Fitting a nanobody to a helix and a strand

A protein surface that mixes charged side chains, hydrophobic side chains and exposed backbone poses an awkward problem. Covering the greasy parts is favorable, but any polar group buried along the way gives up water and needs a new partner. This site, formed by a helix and a neighboring strand of a GxxExxY protein from unclassified candidate division Zixibacteria, presented that mixture.

The target sequence: MTIKELQDQIVEAALEVHKNMGLGFPESAYTQALAYELDLRKIEYERKKNIKLSYKGSVAGEYTLEFVVKNSIIVMLKSGESINDTDESKMRGFLKATKLNLGMIMDFGKEVLEIKNVTR

The starting nanobody (VHH): EVQLLESGGGEVQPGGSLRLSCAASGFTTSFLLSSWYRQAPGKQREWVSEILRSGSTNYAESVKGRFTISRDNAKNTLYLQMSSLRAEDTAVYYCAKWAFDESDTLKLHWGQGTLVTVKP

Modelled complex:
């Protein structure tokens, strides 16, 4: 499976979640629903992956990634705010720290699902 | 600019058939997902059917077995073949298509609609 095919499958899963749940739920509900939908589609993922930023052997910071799909794509969810430059900059930091090349930021809180792809 | 234009609507007797078309122009990337929606007088717009980039199709329960979504990629045209039409199928039918734009943002594009009237 190519990265583009995996990206399409993740988008399709997110669209299904958004269509069936609608609006007004906390981010955690959309997160659990997306995990369930990925399970139904037999798409492997890791949840709540802790990563550490090292500086000269010392831990400079820790981050928790909500989804890493097939060890290839980082997925970050929001519920109700537009995807902004801060979200994108944060995703680029995650991609650098993990050496992954593609992240997807999703906002489920609007009538139309918003998704932004971010590359390293 | 992406433009979607529906055609093929009209008046039909119960049990009759119609074929809707949606011509797409002005796009720079392929569509990830193409859909038909409908809106009956006084009701909210509802999803009817979809076709994914992979070619997989899905249908709302109310139309399953009576409607068939298809596409002709060479003509950039989406179709909805409707058969065994009922009074409750009377609605304005809309084409909708999802694609990432050049800034890697997922966008939803709509047509202007075509009216289908099934006489009582």
């Amino acid at each position: 499976m190519t990265i583009k095919e995996l990206q399409d499958q993740i988008v399709e899963a997110a669209l299904e979640v958004h269509k069936n749940m609608g609006l007004g739920f906390p981010e955690s509900a959309y997160t659990q629903a997306l995990a369930y939908e990925l399970d139904l589609r037999k798409i492997e993922y890791e949840r709540k992956k802790n990563i550490k930023l090292s500086y000269k052997g010392s831990v400079a910071g820790e981050y928790t990634l909500e989804f890493v799909v097939k060890n290839s794509i980082i997925v970050m969810l929001k519920s109700g705010e537009s995807i902004n430059d801060t979200d994108e900059s944060k995703m680029r930091g995650f991609l650098k720290a993990t050496k992954l090349n593609l992240g997807m930021i999703m906002d489920f809180g609007k009538e139309v699902l918003e998704i932004k792809n971010v590359t390293r | 600019e992406v433009q979607l234009l529906e055609s093929g609507g009209g008046e039909v007797q119960p049990g009759g058939s119609l074929r809707l078309s949606c011509a797409a122009s002005g796009f720079t990337t392929s569509f990830l997902l193409s859909s038909w929606y409908r809106q009956a007088p006084g009701k909210q717009r509802e999803w009817v059917s979809e076709i994914l980039r992979s070619g997989s199709t899905n249908y709302a329960e109310s139309v399953k077995g009576r409607f068939t979504i298809s596409r002709d990629n060479a003509k950039n045209t989406l179709y909805l073949q409707m058969s065994s039409l009922r009074a409750e199928d009377t609605a304005v039918y809309y084409c909708a298509k999802w694609a990432f734009d050049e800034s890697d943002t997922l966008k939803l594009h709509w047509g202007q609609g075509t009216l289908v009237t099934v006489k009582p």

Every structure and binding outcome here came from prediction, not measurement. Residues are numbered sequentially along each chain, without an antibody numbering scheme.

The first step made the replacements L32H and W98Y. Versus the starting design, the pair was predicted to bind far better and became the current lead. In CDR1, Leu32 had rested against the target's Asp8 and Val11; histidine kept the valine contact and hydrogen-bonded to the aspartate. In CDR3, Tyr98 covered target Leu15 and Val112 as tryptophan had, but also reached Leu113 and bonded to its backbone. Both replacements plausibly helped by satisfying polar groups beside hydrophobic ones.

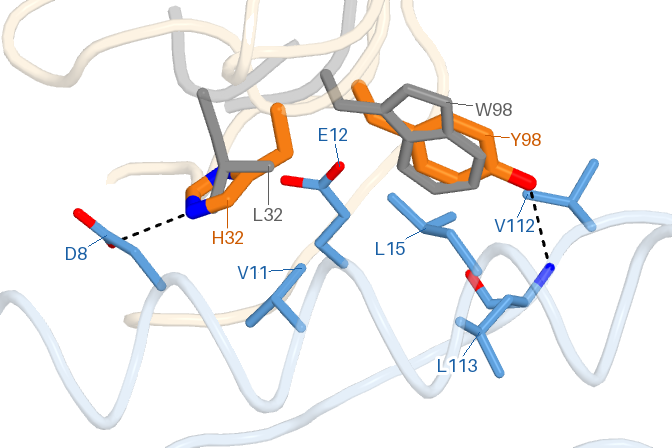
W98Y and L32H, with old side chains in gray, new ones in orange, and target residues including Asp8, Val11 and Leu113 in blue. Throughout, dashed lines are the polar contacts of just the one model drawn; only those that persist from model to model count as bonds in the text.

Next came S54G with L106E, and the computed verdict was a large loss. The binder's Ser54 had hydrogen-bonded to target Glu12, while its Leu106 lay against target Ile115, backbone bonded to backbone. The variant could not be placed reliably, so the cost of putting a charge beside isoleucine is only an inference.

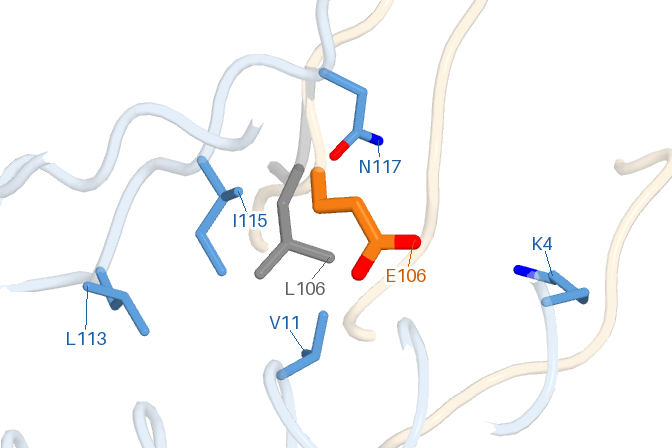
L106E with target Val11, Leu113 and Ile115.

A binder carrying R53Y, S103D and L106H was expected to bind much more weakly than the current lead. It gave up Arg53, which had formed a salt bridge with target Asp8, and the leucine beside target Ile115. No dependable structure emerged to show which change mattered.

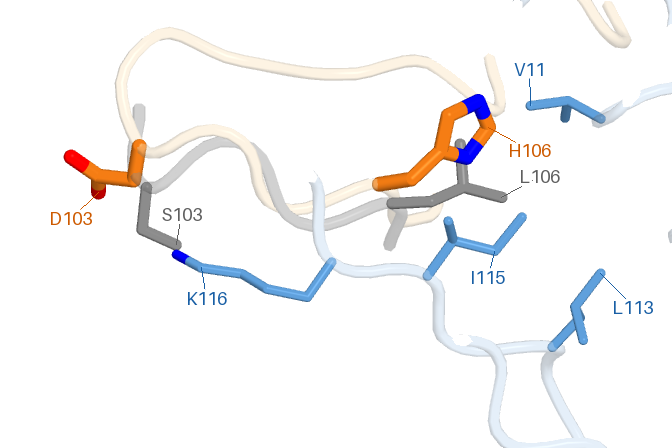
L106H and S103D with target Val11, Ile115 and Lys116.

With R53H, Y98F and D104H, predicted affinity was far lower than the current lead's. Phenylalanine lacks the hydroxyl that could bond to target Leu113, and histidine is a poor substitute for arginine's charge near target Asp8. Either might have hurt, but the binding geometry was uncertain.

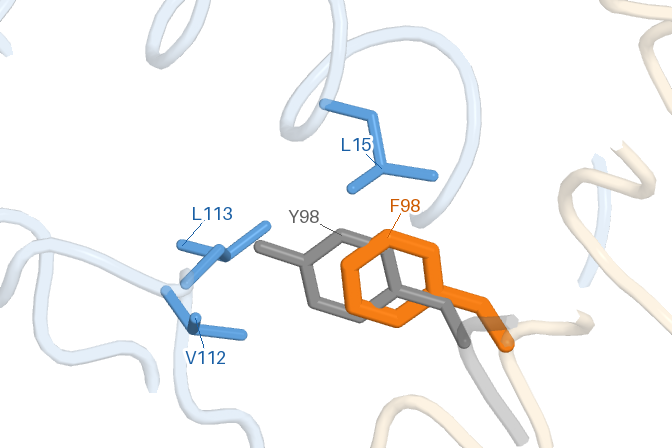
Y98F with target Leu15, Val112 and Leu113.

For the S54N, S103D and L106D variant, modelled binding strength shrank sharply. The binder's Ser103 had made a backbone hydrogen bond with target Lys116, which aspartate could in principle keep. A carboxylate in place of the leucine against target Ile115 seemed the likelier problem, though there was no trustworthy complex to inspect.

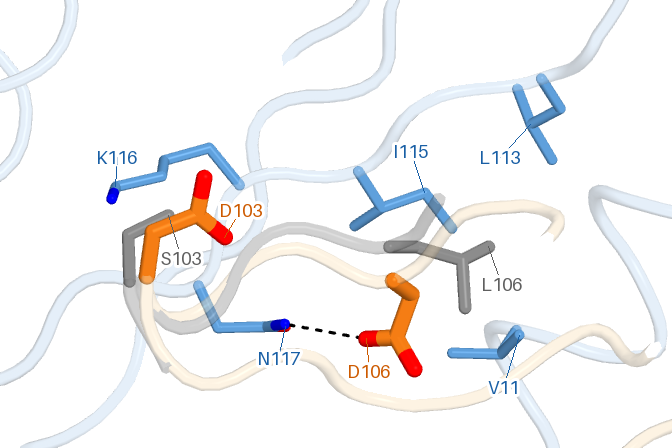
L106D and S103D with target Ile115, Lys116 and Asn117.

Versus the current lead, N58Y, D104W and T105F together were predicted to bind far worse. The binder's Asn58 had grazed target Lys19, while Asp104 and Thr105 lay along target Asn117 and Glu114. Bulky rings may have disturbed that strand pairing, but the new arrangement remained unresolved.

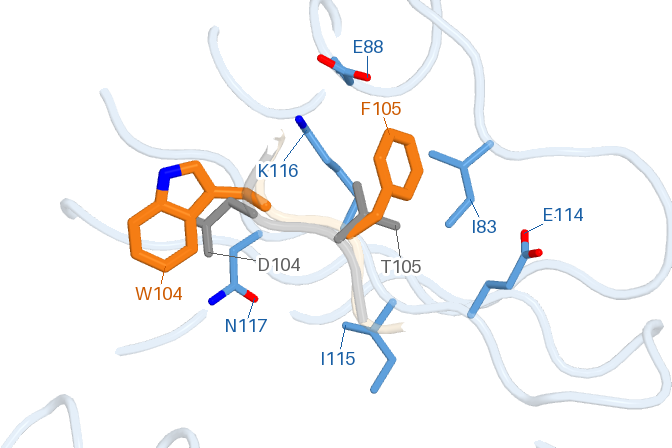
D104W and T105F with the target strand from Glu114 to Asn117.

The next step combined R53G, S54P and D104T. The computed verdict was a heavy loss. Thr104 kept the backbone pairing with target Asn117, but CDR2 lost its salt bridge to target Asp8 and the serine's bond to Glu12. Gly53's new backbone bond to that glutamate apparently did not compensate, and the binder's Tyr98 also lost its bond to target Leu113.

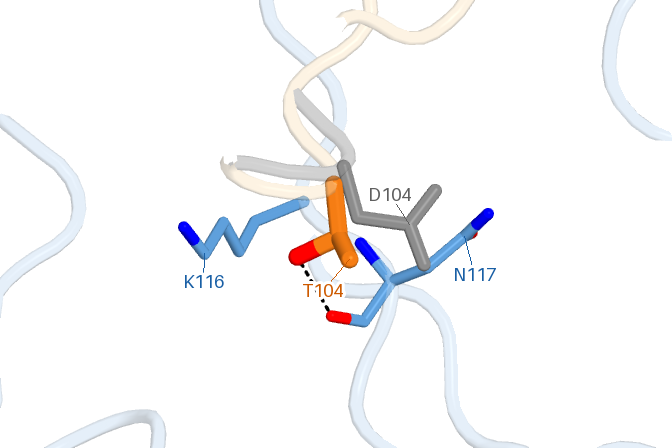
D104T with target Lys116 and Asn117.

A binder with N58F, S103D and D104E was predicted to bind much more weakly than the current lead. Its backbone bonds to target Lys116 and Asn117 survived, and Glu104 added a bond to the latter, but Phe58 found no stable partner. The binder's Phe31 settled onto the helix, while His32 let go of target Val11 and Ser54 lost its bond to Glu12. These mixed changes did not clearly explain so large a drop.

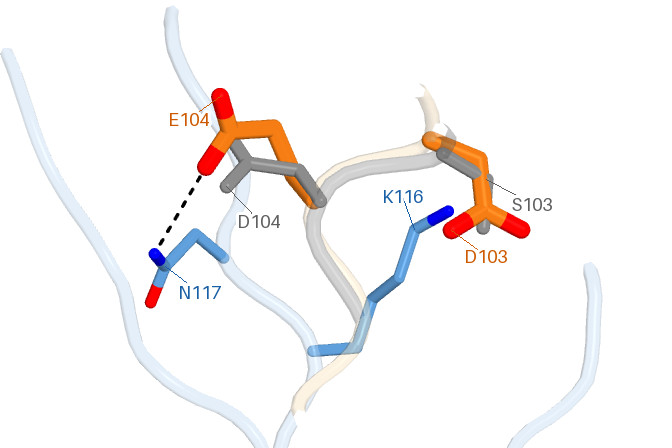
D104E and S103D with target Lys116 and Asn117.

With H32Y, R53L and D104G, predicted affinity was higher, and this variant became the current lead. Tyr32 kept the hydrogen bond to target Asp8 and lay against both Asp8 and Val11. Leu53 surrendered the salt bridge, but nestled against target Asp8 and Glu12, with a backbone bond to the latter. Gly104 maintained the pairing with target Asn117, which needs no side chain. The binder's Thr29 also reached target Lys4, and its Ser30 bonded to Lys4 and Asp8. A closer fit along the helix may explain the gain, although no replacement was tested alone.

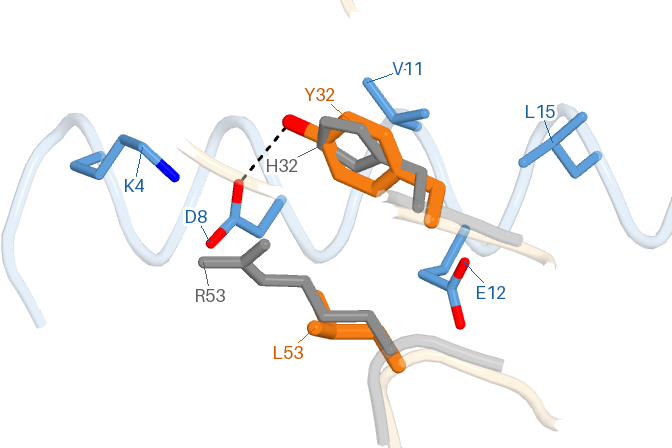
H32Y and R53L with target Lys4, Asp8, Val11 and Glu12.

For the S30Y, Y98I and G104H variant, expected binding strength fell steeply. Tyr30 still bonded to target Asp8, though no longer to Lys4, and His104 still paired with target Asn117. Ile98, however, only brushed target Leu15 and lost Val112 and Leu113, making the missing ring a reasonable suspect.

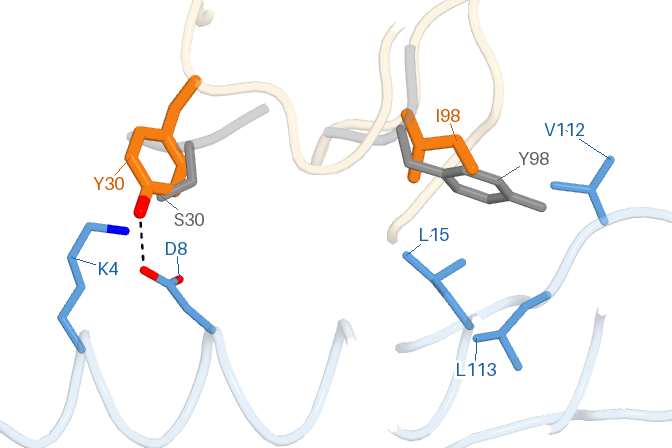
S30Y and Y98I with target Lys4, Asp8, Leu15 and Leu113.

Versus the current lead, S30T with L106P was modelled as binding far worse. Thr30 bonded to target Lys4 but not Asp8. Pro106 still touched target Ile115, yet the backbone hydrogen bond was gone. Proline has no amide hydrogen to donate, so it probably suited this strand poorly.

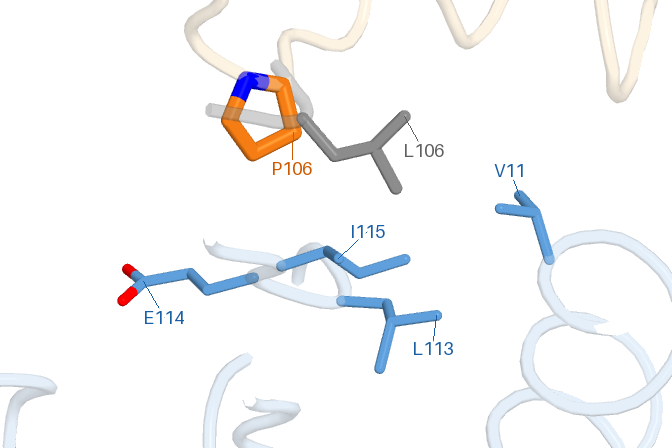
L106P with target Val11, Glu114 and Ile115.

S54G and Y98F came next, and the computed verdict was a loss. Binder position 54 hardly met target Glu12 before or after. Phe98 still covered target Leu15 and Val112 but lost both contact and hydrogen bond with Leu113. That pointed to the tyrosine hydroxyl, although glycine may also have loosened CDR2, where Glu50 lost a salt bridge to target Lys19.

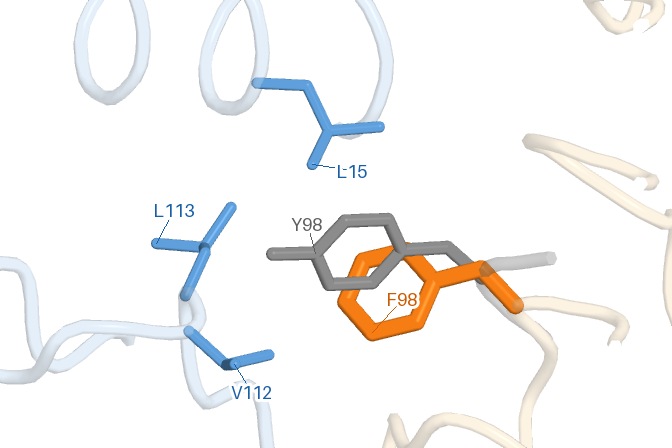
Y98F beside target Leu15, Val112 and Leu113.

A binder bearing T29I, N58Y and T105N was expected to bind much more weakly than the current lead. Its Thr29 had leaned on target Lys4, while Asn58 and Thr105 only skimmed the target. No reliable placement emerged, and those modest contacts left the result unexplained.

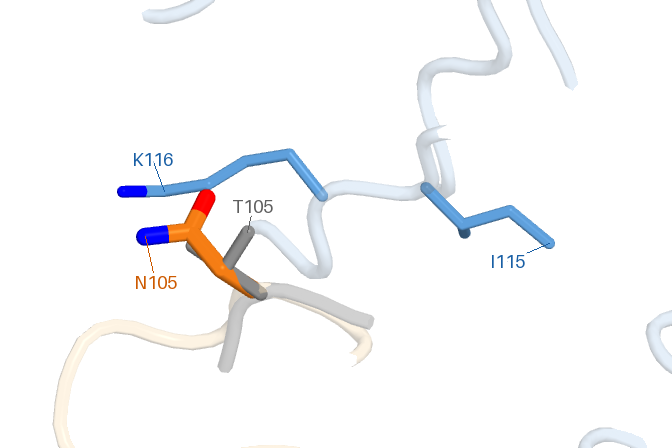
T105N with target Ile115 and Lys116.

With S30T, L52T and N58S, predicted affinity was higher, and all three were carried into the current lead. Thr30 kept serine's bond to target Lys4 but dropped the one to Asp8. Thr52, like the leucine before it, scarcely reached target Glu12, and Ser58 made no lasting contact. The benefit may have been indirect, since the binder's unchanged Ser54 now hydrogen-bonded to Glu12 through backbone and side chain.

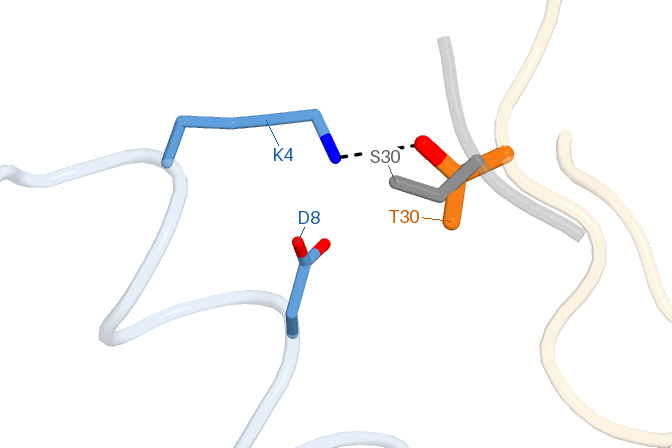
S30T with target Lys4 and Asp8.

For the Y32W and Y98D variant, modelled binding strength dropped greatly. Tyr32 had fitted against target Asp8 and Val11, and Tyr98 against Leu15, Val112 and Leu113. The complex was too uncertain to interpret, but a short, charged aspartate would presumably suit that second, hydrophobic patch badly.

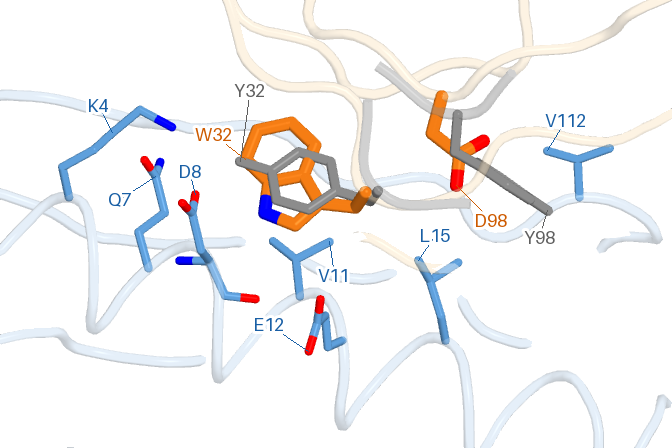
Y32W and Y98D with target Asp8, Val11, Leu15 and Val112.

Versus the current lead, L53Y with L106Y was predicted to bind far worse. Tyr53 added a hydrogen bond to target Asp8, and Tyr106 stayed paired with target Ile115 while trading Val11 for Leu113. Meanwhile, the binder's Ser54 and Glu50 lost their links to target Glu12 and Lys19. The larger rings may have nudged CDR2 out of position.

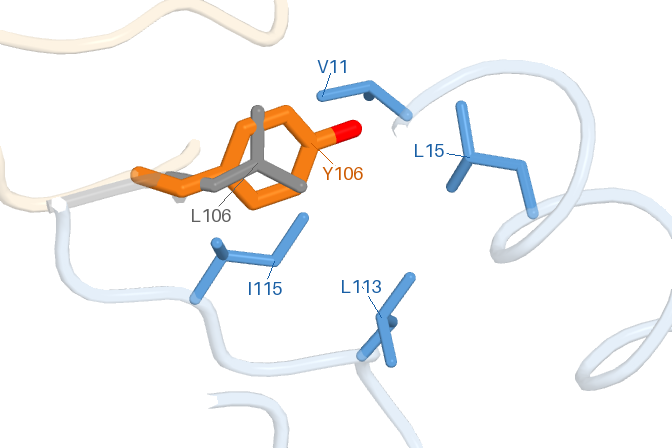
L106Y with target Val11, Leu15, Leu113 and Ile115.

The best design overall carried S30T, L32Y, L52T, R53L, N58S, W98Y and D104G. It was predicted to bind far better than the start, with a confidently modelled interface.

Its sequence: EVQLLESGGGEVQPGGSLRLSCAASGFTTTFYLSSWYRQAPGKQREWVSEITLSGSTSYAESVKGRFTISRDNAKNTLYLQMSSLRAEDTAVYYCAKYAFDESGTLKLHWGQGTLVTVKP

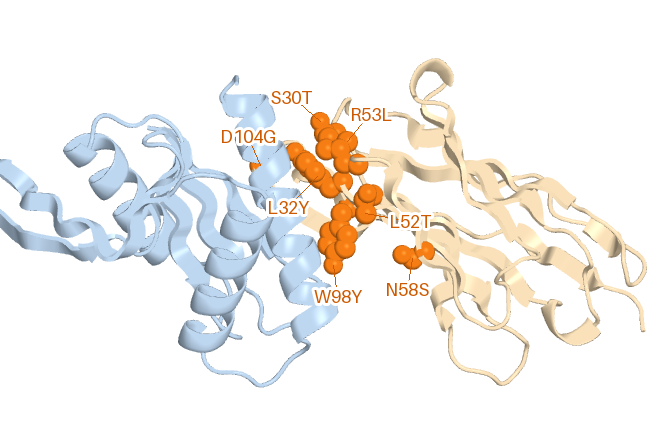
The whole final complex, with the target in pale blue, the binder in pale orange and side chains that differ from the start as orange spheres.

Taken together, the predictions favored side chains that cover hydrophobic surface while bonding to a polar neighbor: tyrosine at binder position 32 for target Val11 and Asp8, and at 98 for Leu15, Val112 and the Leu113 backbone. Along the helix, they favored small hydroxyl residues at binder positions 30 and 54 for target Lys4 and Glu12, with the binder's Leu53 against Asp8 and Glu12 and its Glu50 facing Lys19. A salt bridge to Asp8 was dispensable.

Along the strand, the favored design made backbone bonds from Ser103, Gly104 and Leu106 to target Lys116, Asn117 and Ile115, while its Phe100, Leu106 and Leu108 covered target Val11, Ile115 and Val112. Every variant that replaced Leu106 or Tyr98, or put aspartate at 103 or an aromatic ring at 58, was predicted to bind worse. Those changes always came with others, so the blame is uncertain, but they are the first ones to avoid.